The binder, an antibody Fv, covers a mostly helical surface of a DUF3562 domain-containing protein from Rhizobiaceae, where hydrophobic side chains lie beside acidic and basic ones. All structures and outcomes here come from computational prediction and assessment of the interface, not from measurement.

Target: MPLEIDMTSDSFDKMVRFLVDDQAVSNDDIRAAIDELDEDLLTARYRSAPVPFERFRLRKVLRAVALERGVGCQSSNSG

Starting binder: VH: QVQLQQSGAELVKPGASVKLSCKASGYILDYFPMQWVKQRPGQGLEWIGEIYTSSRITNYNQKFKGKATLTVDTSSSTAYMQLSSLTSEDSAVYYCANSLIPLSYWGQGTTLTVSS VL: DVVMTQTPLSLPVSLGDQASISCRSSQSLLSLFGNTYLHWYLQKPGQSPKLLIYKVSNRKSGVPDRFSGSGSGTDFTLKISRVEAEDLGVYFCSQSLHTPWTFGGGTKLEIK

Folding the sequences together gives this model.
């Protein structure tokens, strides 16, 4: 089982590994995708609208990918 | 690498229905919505709609409400689009795509021919 | 729906030429938080569309720096500084700010 990842989610670990190893996905692409997800959350709060929780999950995956690649992220927390 | 594998070409008669499939890499649908796009020769690209698998949210282009129905089967990691009451206007290549800009993944397309 | 108008429809070039493609939207593509959701795709013969440039000017990884995007609000341009054979195909602009997402009519880049 992965040490730093949710031990109850095999698909999470596989998705993180999949994106970390994807040579067609740059560090800038990871940052840009996180930025888009952050904007979705801010927009939903501004409009008092729900966000599909897949986007929340994907944000967690992308932050884990960034961490493993050593990519700095805005407002990074130990969560 | 993300892989979206679409079902093969279809030849159908007007008035029938068809169900197109798009199989995603085993875990991708837990995280990305499935989007569908229509391309007729010389007509460009039209967004049909999208489906989120876990939240069960669908968003349709109004033009395709009543024409297209989007579903998923999570056990097989397969998304489906059913097209009903087929006419020659429905003859096109149909793509499935998982997209969060810039993470953009497209299937190879399925050609649908509606012929009387 | 946001109408995306692309010009020209066909762009014959010689290899090594500069190419320029225009895209105009019927509504602003600027979000509340300062991002502009205008993207460019290339579709080569027999292939699905592939993302080239996202949010006006950001090149997707692996896209050569001879591709550049610019513009704001409703007016956008894709430039290729020196066209190579691998650049031939149909270019589409698209917007993803307004539902439904919409695409330009395409520009076929071809050898004259």
């Amino acid at each position: 089982m992965p040490l730093e990842i949710d031990m109850t989610s095999d698909s999470f670990d596989k998705m993180v590994r999949f994106l970390v190893d994807d040579q067609a996905v740059s560090n800038d692409d990871i940052r840009a995708a996180i930025d888009e997800l952050d904007e979705d959350l801010l927009t939903a709060r501004y409009r008092s609208a729900p966000v599909p929780f897949e986007r929340f999950r994907l944000r967690k995956v992308l932050r884990a990918v960034a961490l493993e690649r050593g990519v700095g992220c805005q407002s990074s927390n130990s969560g | 690498q993300v892989q979206l594998q679409q079902s093969g070409a279809e030849l159908v008669k007007p008035g029938a229905s068809v169900k197109l499939s798009c199989k995603a890499s085993g875990y991708i649908l837990d995280y990305f919505p499935m989007q569908w796009v229509k391309q007729r020769p010389g007509q460009g690209l039209e967004w049909i709609g999208e489906i989120y698998t876990s939240s069960r949210i669908t968003n349709y282009n109004q033009k395709f409400k009543g024409k297209a129905t989007l579903t998923v089967d999570t056990s097989s990691s397969t998304a489906y689009m059913q097209l009903s009451s087929l006419t020659s206007e429905d003859s096109a290549v149909y793509y499935c795509a998982n997209s969060l800009i810039p993470l953009s993944y497209w299937g190879q397309g399925t050609t649908l021919t509606v012929s009387s | 729906d946001v109408v995306m108008t692309q010009t020209p429809l066909s762009l014959p070039v010689s290899l090594g030429d500069q190419a320029s493609i225009s895209c105009r939207s019927s509504q602003s593509l600027l979000s509340l938080f300062g991002n502009t959701y205008l993207h460019w795709y290339l579709q080569k013969p027999g292939q699905s569309p592939k993302l080239l440039i996202y949010k006006v000017s950001n090149r997707k990884s692996g896209v050569p720096d001879r591709f550049s995007g610019s513009g704001s609000g409703t007016d956008f341009t894709l430039k290729i500084s020196r066209v190579e054979a691998e650049d031939l195909g149909v270019y589409f602009c698209s917007q993803s700010l307004h539902t439904p997402w919409t695409f330009g009519g395409g520009t076929k880049l071809e050898i004259k």

Numbering runs sequentially along each chain, without an antibody numbering scheme. Binder residues are marked VH or VL, and unmarked residues belong to the target. Each design is made from, and compared with, the parent, meaning the best design so far.

Q: What happens to affinity when VH Phe32→Leu is introduced?

A: Predicted affinity rises, and this design becomes the parent. In CDR-H1, phenylalanine lay against Met15 and Leu58, whereas leucine keeps only Met15. VH Leu103 now reaches Leu58 and VH Tyr105 meets Phe18, though VH Leu100 loses Ala33 and Glu36. The smaller hydrophobe may let its neighbours settle better.

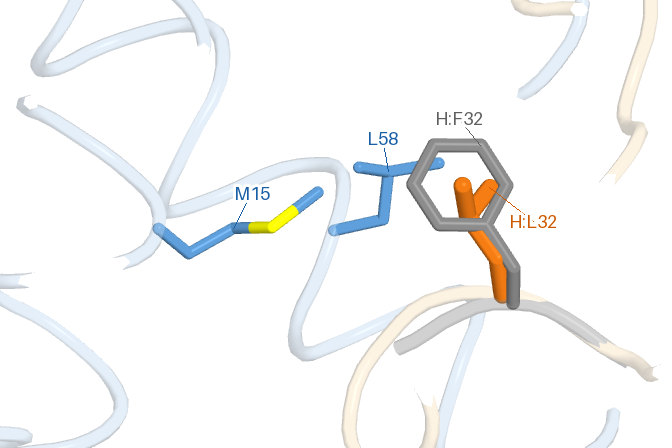
VH Phe32→Leu beside Met15 and Leu58, with the old side chain gray, the new one orange and the target's residues blue. In every panel, a dashed line is a polar contact in that particular model; a bond that most other predictions lack is treated as absent in the text.

Q: Does VH Ser54→Asp bring about stronger binding than the parent's?

A: No, predicted binding weakens sharply. This CDR-H2 serine hydrogen-bonded to Arg57 and, through its backbone, to Glu54. The pose shifts, and aspartate pairs with Arg59 and Arg63 instead. In this setting, the new salt bridges apparently fail to repay the displacement.

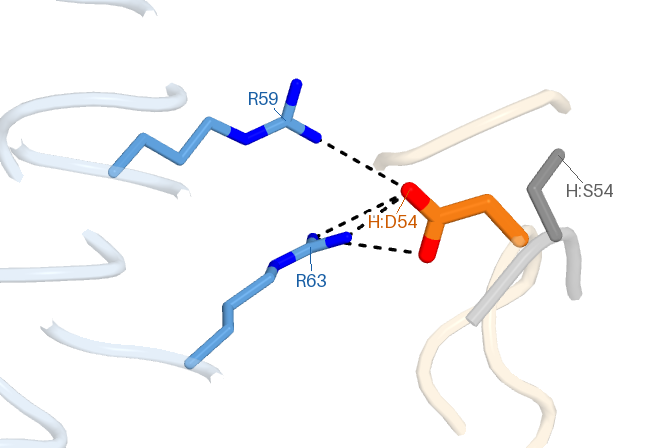
VH Ser54→Asp with Arg59 and Arg63, the old binder laid onto the new pose.

Q: How does VH Tyr31→Phe affect complex formation?

A: It is predicted to make little difference, so the parent stays. The CDR-H1 ring still sits among Ser11, Met15, Arg57, Leu58 and Val61, and adds Met7. The hydrogen bond to the Phe12 backbone goes, suggesting that the ring matters more than its hydroxyl.

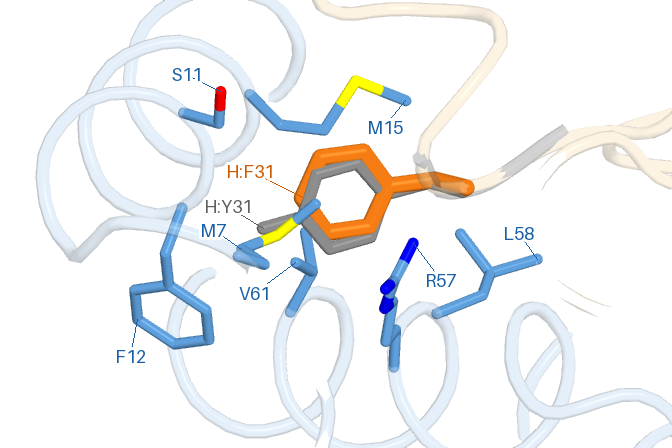
VH Tyr31→Phe among Met7, Ser11, Phe12, Met15, Arg57, Leu58 and Val61.

Q: Suppose we swap in VH Tyr31→Phe + VH Ser54→Asp + VH Ile101→Pro. Is that an upgrade?

A: No, a predicted downgrade. The binder adopts another pose, with VH Phe31 against Asp38, Leu41, Leu42 and Arg45, and VH Asp54 paired with Arg59. Proline in CDR-H3 loses isoleucine's faint touch on Glu36. Aspartate alone also moved the binder, so it may contribute here.

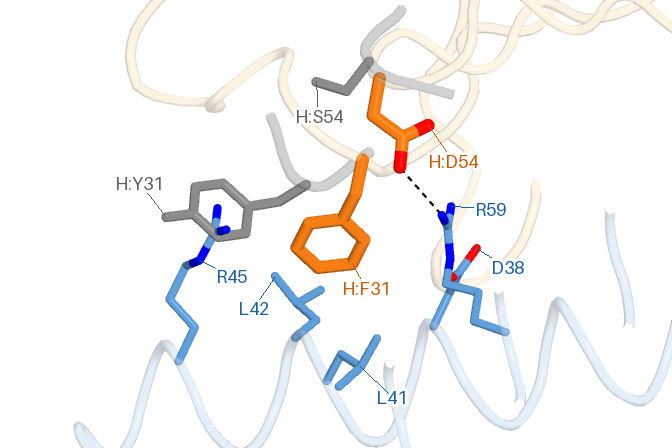
VH Tyr31→Phe + VH Ser54→Asp with Asp38, Leu41, Leu42, Arg45 and Arg59, the old binder laid onto the new pose.

Q: What happens to affinity with VH Tyr27→Ile + VL Phe33→Leu + VL Tyr54→His?

A: Predicted affinity falls steeply. VH Tyr27 spanned Ser11, Lys14, Met15 and Phe18, but isoleucine keeps only Met15. VL Leu33 gives up Thr43, and histidine at framework position VL 54 loses the hydrogen bond to Asp29. Shrinking these aromatics together probably costs too much coverage.

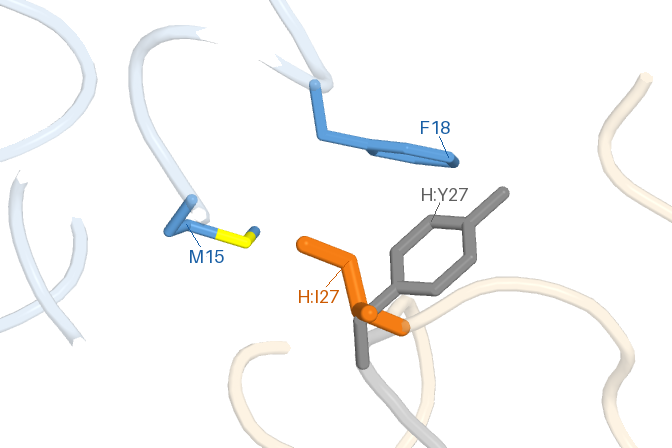
VH Tyr27→Ile with Met15 and Phe18, the old binder laid onto the new pose.

Q: Does VH Tyr27→Phe + VH Ser55→Glu + VL Leu32→Val strengthen binding?

A: No, predicted binding is far weaker, and no reliable pose emerges. In the parent, VH Ser55 hydrogen-bonds to Glu54 and the Phe53 backbone, while VL Leu32 only grazes Arg47. Glutamate could crowd and repel Glu54, but the edits cannot be separated.

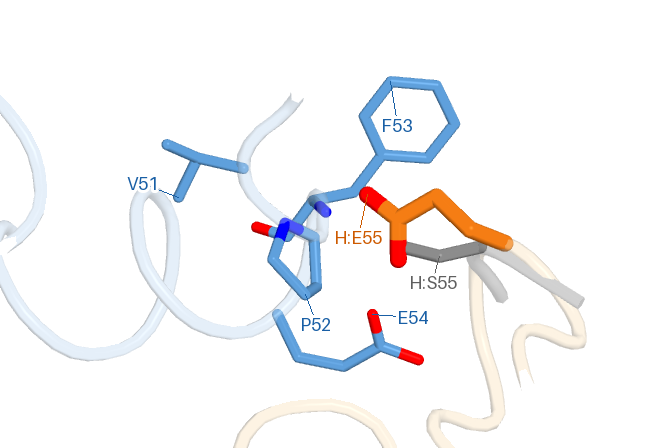
VH Ser55→Glu near Val51, Pro52, Phe53 and Glu54, laid onto the parent's pose.

Q: What do VH Ser55→Val + VH Leu100→Asp + VH Ile101→Lys do to complex formation?

A: It is predicted to be strongly disfavoured, with the binder's placement uncertain. Valine lacks serine's hydrogen-bonding hydroxyl. In CDR-H3, charges replace hydrophobes that rested on Arg55 and brushed Glu36. Although those charges look complementary, burying them could be costly.

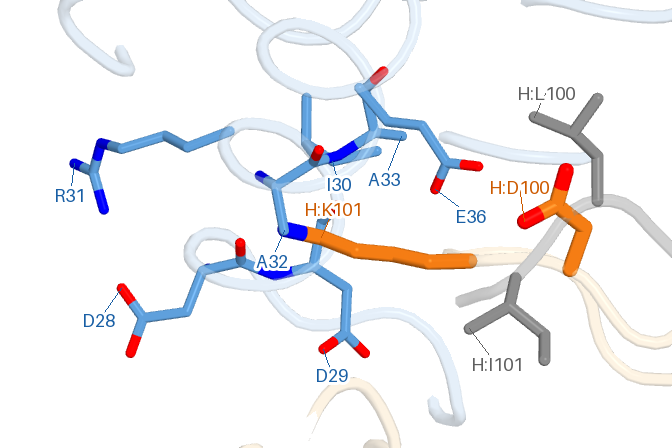
VH Leu100→Asp + VH Ile101→Lys near Asp28 through Ala33 and Glu36, laid onto the parent's pose.

Q: Would VH Ser54→Ala + VH Pro102→Gly + VL Ser31→Thr be an upgrade?

A: No, the prediction is more of a wash, and the parent stays. Alanine loses the Arg57 hydrogen bond but keeps the backbone bond to Glu54 and touches Phe53. Glycine gives up proline's contacts with Asp29, Ala32 and Ala33, while threonine preserves the hydrogen bond to Glu39. VH Leu100 gains Val25 and Ala33, perhaps offsetting the losses.

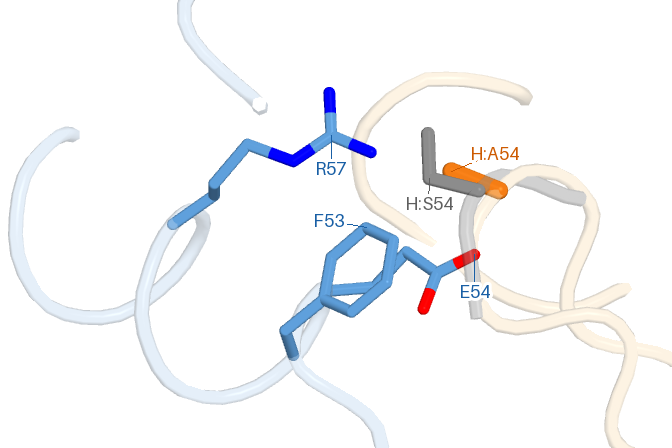
VH Ser54→Ala beside Phe53, Glu54 and Arg57.

Q: What happens to affinity when VH Ser54→Asp + VH Pro102→Gly + VL Tyr37→Arg are introduced?

A: Predicted affinity rises, and all three edits pass into the new parent. In CDR-L1, tyrosine touched Glu36 and hydrogen-bonded to Glu39. Arginine forms salt bridges with both and with Asp40, a natural match for this acidic cluster. Aspartate now pairs with Arg57, despite the like charge of nearby Glu54. As glycine vacates proline's contacts, VH Ile101 settles against Ala32.

Aspartate alone fared badly, so context matters. Arginine may hold the pose in which it is useful, but no design isolates that contribution.

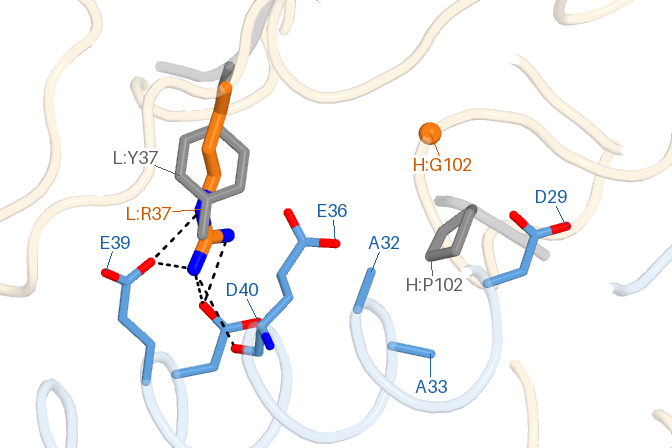
VL Tyr37→Arg + VH Pro102→Gly with Asp29, Ala32, Ala33, Glu36, Glu39 and Asp40.

Q: Does VH Ile101→Leu + VH Tyr105→Gly + VL Leu32→Val bind more strongly than the parent?

A: No, predicted binding weakens. Leucine keeps Asp29, Ala32 and Ala33 and adds Glu36, while VL 32 stays peripheral. Glycine, however, loses tyrosine's packing on Phe18 and hydrogen bond to Asp22, and VH Tyr27 slips off Met15 and Phe18. Uncovering that hydrophobic patch is a plausible cause.

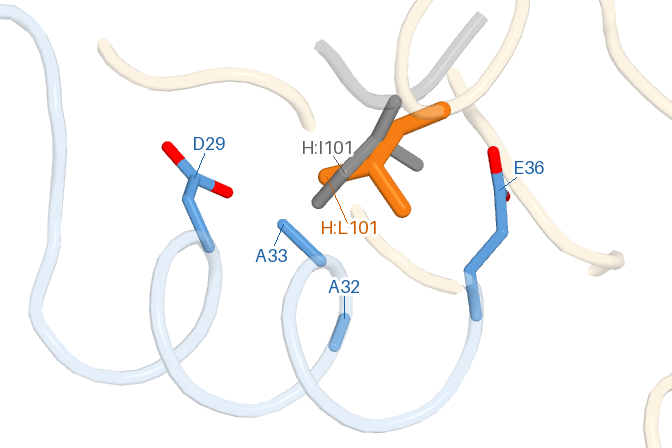
VH Ile101→Leu with Asp29, Ala32, Ala33 and Glu36.

Q: How does complex formation respond to VL Leu32→Met?

A: It is predicted to be essentially unaffected, and the edit is not kept. Leucine skimmed Tyr46 and Arg47, and methionine skims Thr43. Neither seems buried enough to matter much.

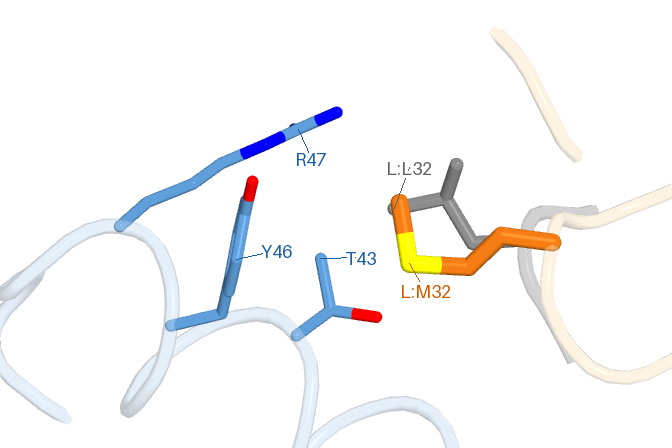
VL Leu32→Met near Thr43, Tyr46 and Arg47.

Q: Suppose we try VH Leu32→Tyr + VH Ser55→Ala + VL Leu32→Phe. Is that an upgrade?

A: No, a large predicted downgrade, without a dependable pose. Tyrosine restores bulk where VH Leu32 fitted against Met15 and Leu58, alanine removes the hydroxyl beside Glu54, and phenylalanine enlarges a rim residue. Crowding or lost hydrogen bonding could be responsible.

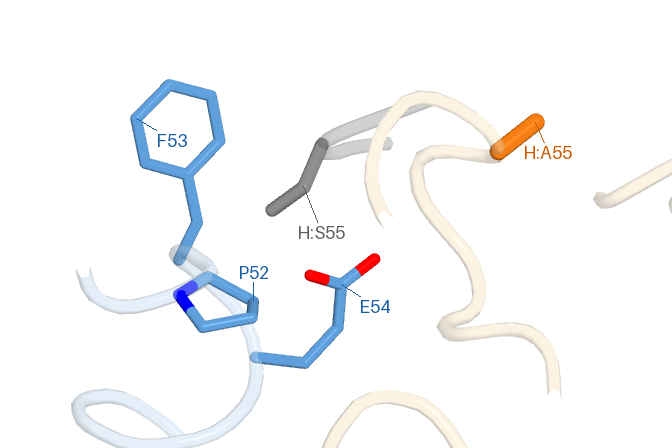
VH Ser55→Ala near Pro52, Phe53 and Glu54, laid onto the parent's pose.

Q: Where does affinity go with VH Tyr52→Arg + VH Ser55→Arg + VL Ser31→Arg?

A: Predicted affinity falls. VH Arg52 forms a salt bridge with Glu54 but loses tyrosine's contact with Arg55, and VL Arg31 turns a hydrogen bond to Glu39 into a salt bridge. However, VH Arg55 abandons serine's hydrogen bonds, and VL Arg37 ends up near the like-charged Arg55 of the target. The added charge pairs apparently cannot make up for the poorer fit.

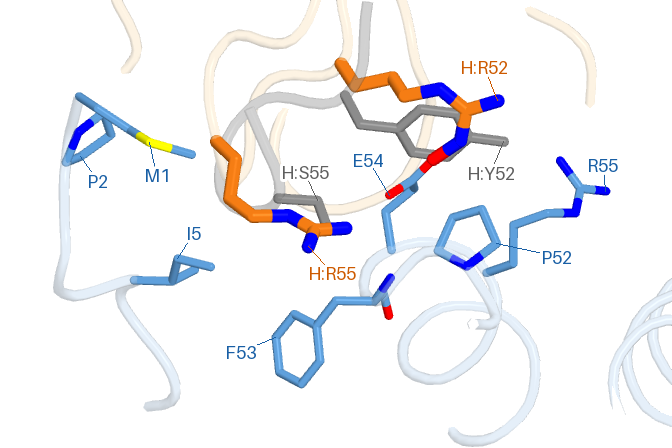
VH Tyr52→Arg + VH Ser55→Arg with Met1, Pro2, Ile5 and Pro52 through Arg55.

Q: Does VH Ile28→Pro bring about stronger binding?

A: No, binding is expected to weaken. Isoleucine covered Met15 and Phe18, whereas proline lies on Ser11, Lys14 and Met15. VH Tyr27 loses Ser11 and Lys14, and VH Tyr31 loses Leu58. Proline's rigid backbone may unsettle CDR-H1.

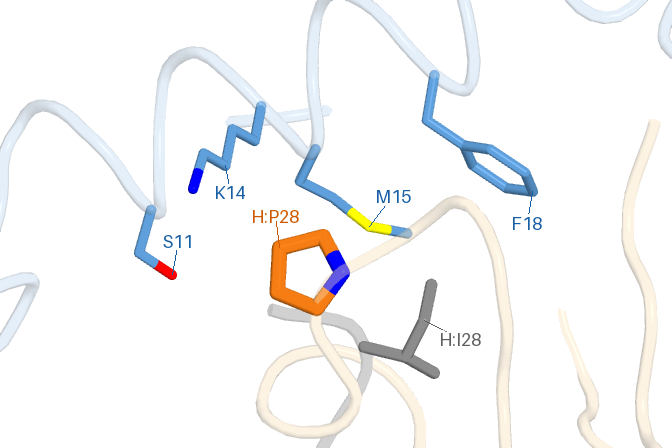
VH Ile28→Pro with Ser11, Lys14, Met15 and Phe18.

Q: What is the outcome of VH Tyr31→Lys for complex formation?

A: It is predicted to be disfavoured. Of the ring's partners, lysine retains only Met15 and Arg57, whose positive charge it shares. VH Asp30 also loses its hydrogen bonds to Ser11 and Arg57. A flexible cation seems a poor filling for this largely hydrophobic pocket.

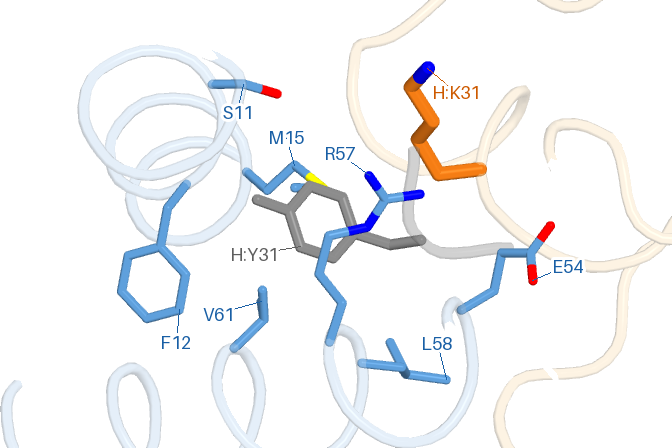
VH Tyr31→Lys among Ser11, Phe12, Met15, Glu54, Arg57, Leu58 and Val61.

Q: Would swapping in VH Ser55→Asp + VH Ile101→Val + VL Arg37→Ala be an upgrade?

A: No, a severe predicted downgrade, with no trustworthy pose. Aspartate would bring negative charge beside Glu54, valine shortens the side chain on Ala32 and Ala33, and alanine cannot pair with the acidic cluster. Any of these could contribute.

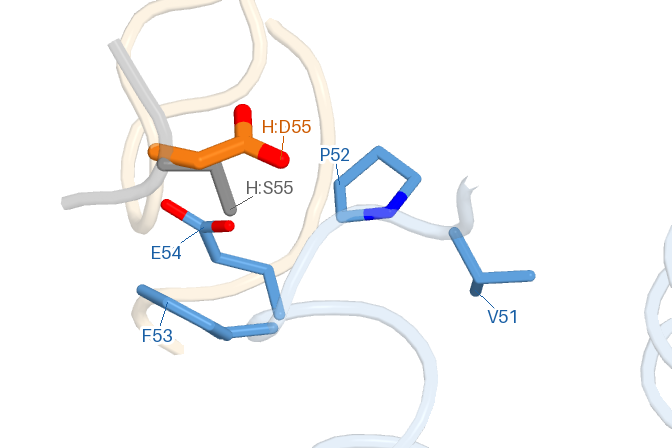
VH Ser55→Asp near Val51, Pro52, Phe53 and Glu54, laid onto the parent's pose.

Q: What happens to affinity with VH Tyr31→Asp + VH Thr53→Glu + VL Lys55→Val?

A: Predicted affinity drops sharply, and the binder docks differently. Aspartate leaves the ring's pocket and pairs with Arg63. VH 53 loses its backbone hydrogen bond to Glu54, and VL 55 its salt bridge with Asp35. Removing anchors from both chains probably releases the pose.

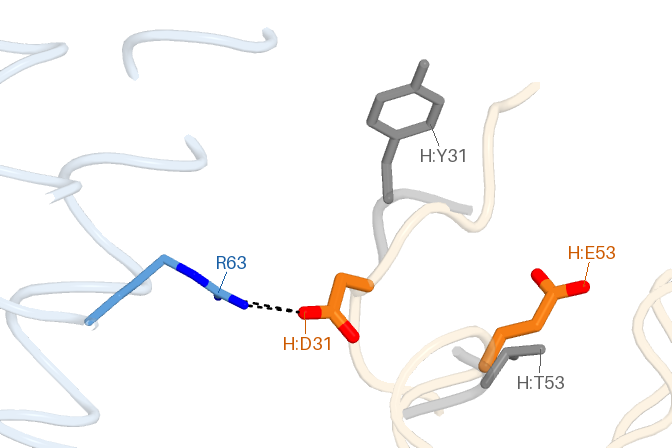
VH Tyr31→Asp + VH Thr53→Glu with Arg63, the old binder laid onto the new pose.

Q: Does VH Tyr31→Phe strengthen binding in the current parent?

A: No, predicted binding roughly matches the parent's, which is retained. Phenylalanine keeps all of tyrosine's packing partners and loses only the hydrogen bond to the Phe12 backbone. Again, the ring appears to do the work.

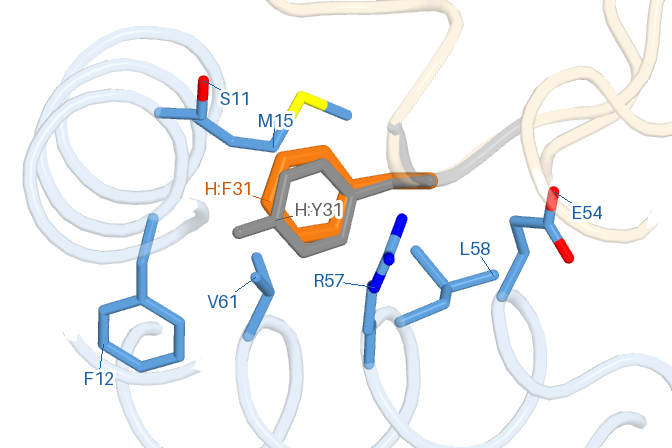
VH Tyr31→Phe among Ser11, Phe12, Met15, Glu54, Arg57, Leu58 and Val61.

The best design overall carries VH Phe32→Leu + VH Ser54→Asp + VH Pro102→Gly + VL Tyr37→Arg. It is predicted to bind far better than the starting binder, with a confidently modelled interface.

Final binder: VH: QVQLQQSGAELVKPGASVKLSCKASGYILDYLPMQWVKQRPGQGLEWIGEIYTDSRITNYNQKFKGKATLTVDTSSSTAYMQLSSLTSEDSAVYYCANSLIGLSYWGQGTTLTVSS VL: DVVMTQTPLSLPVSLGDQASISCRSSQSLLSLFGNTRLHWYLQKPGQSPKLLIYKVSNRKSGVPDRFSGSGSGTDFTLKISRVEAEDLGVYFCSQSLHTPWTFGGGTKLEIK

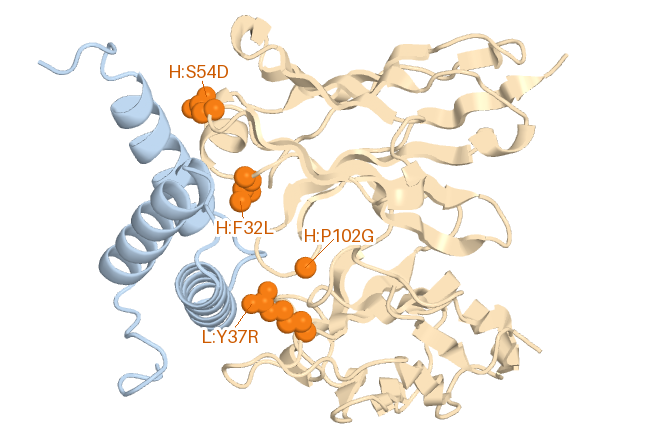
The final complex, target pale blue and binder pale orange, with side chains that differ from the start as orange spheres.

So what does this target want? Over the patch around Met15, Phe18 and Leu58, the predictions favour an aromatic ring at VH 31, isoleucine over proline at VH 28, and leucine over phenylalanine at VH 32. They also support keeping the tyrosines at VH 27 and VH 105, although these were only changed alongside other edits.

On the acidic helix, the favoured arrangement has VL Arg37 facing Glu36, Glu39 and Asp40, and VL Lys55 facing Asp35. It comes as a package with VH Gly102 and with VH Asp54 paired to Arg57. Beside Glu54, the small hydroxyl of VH Ser55 looks worth preserving, since every design replacing it fared worse, though each carried other edits too.

The predictions argue against charge at VH 31, trimming several aromatics at once, and adding salt bridges at the expense of the existing fit.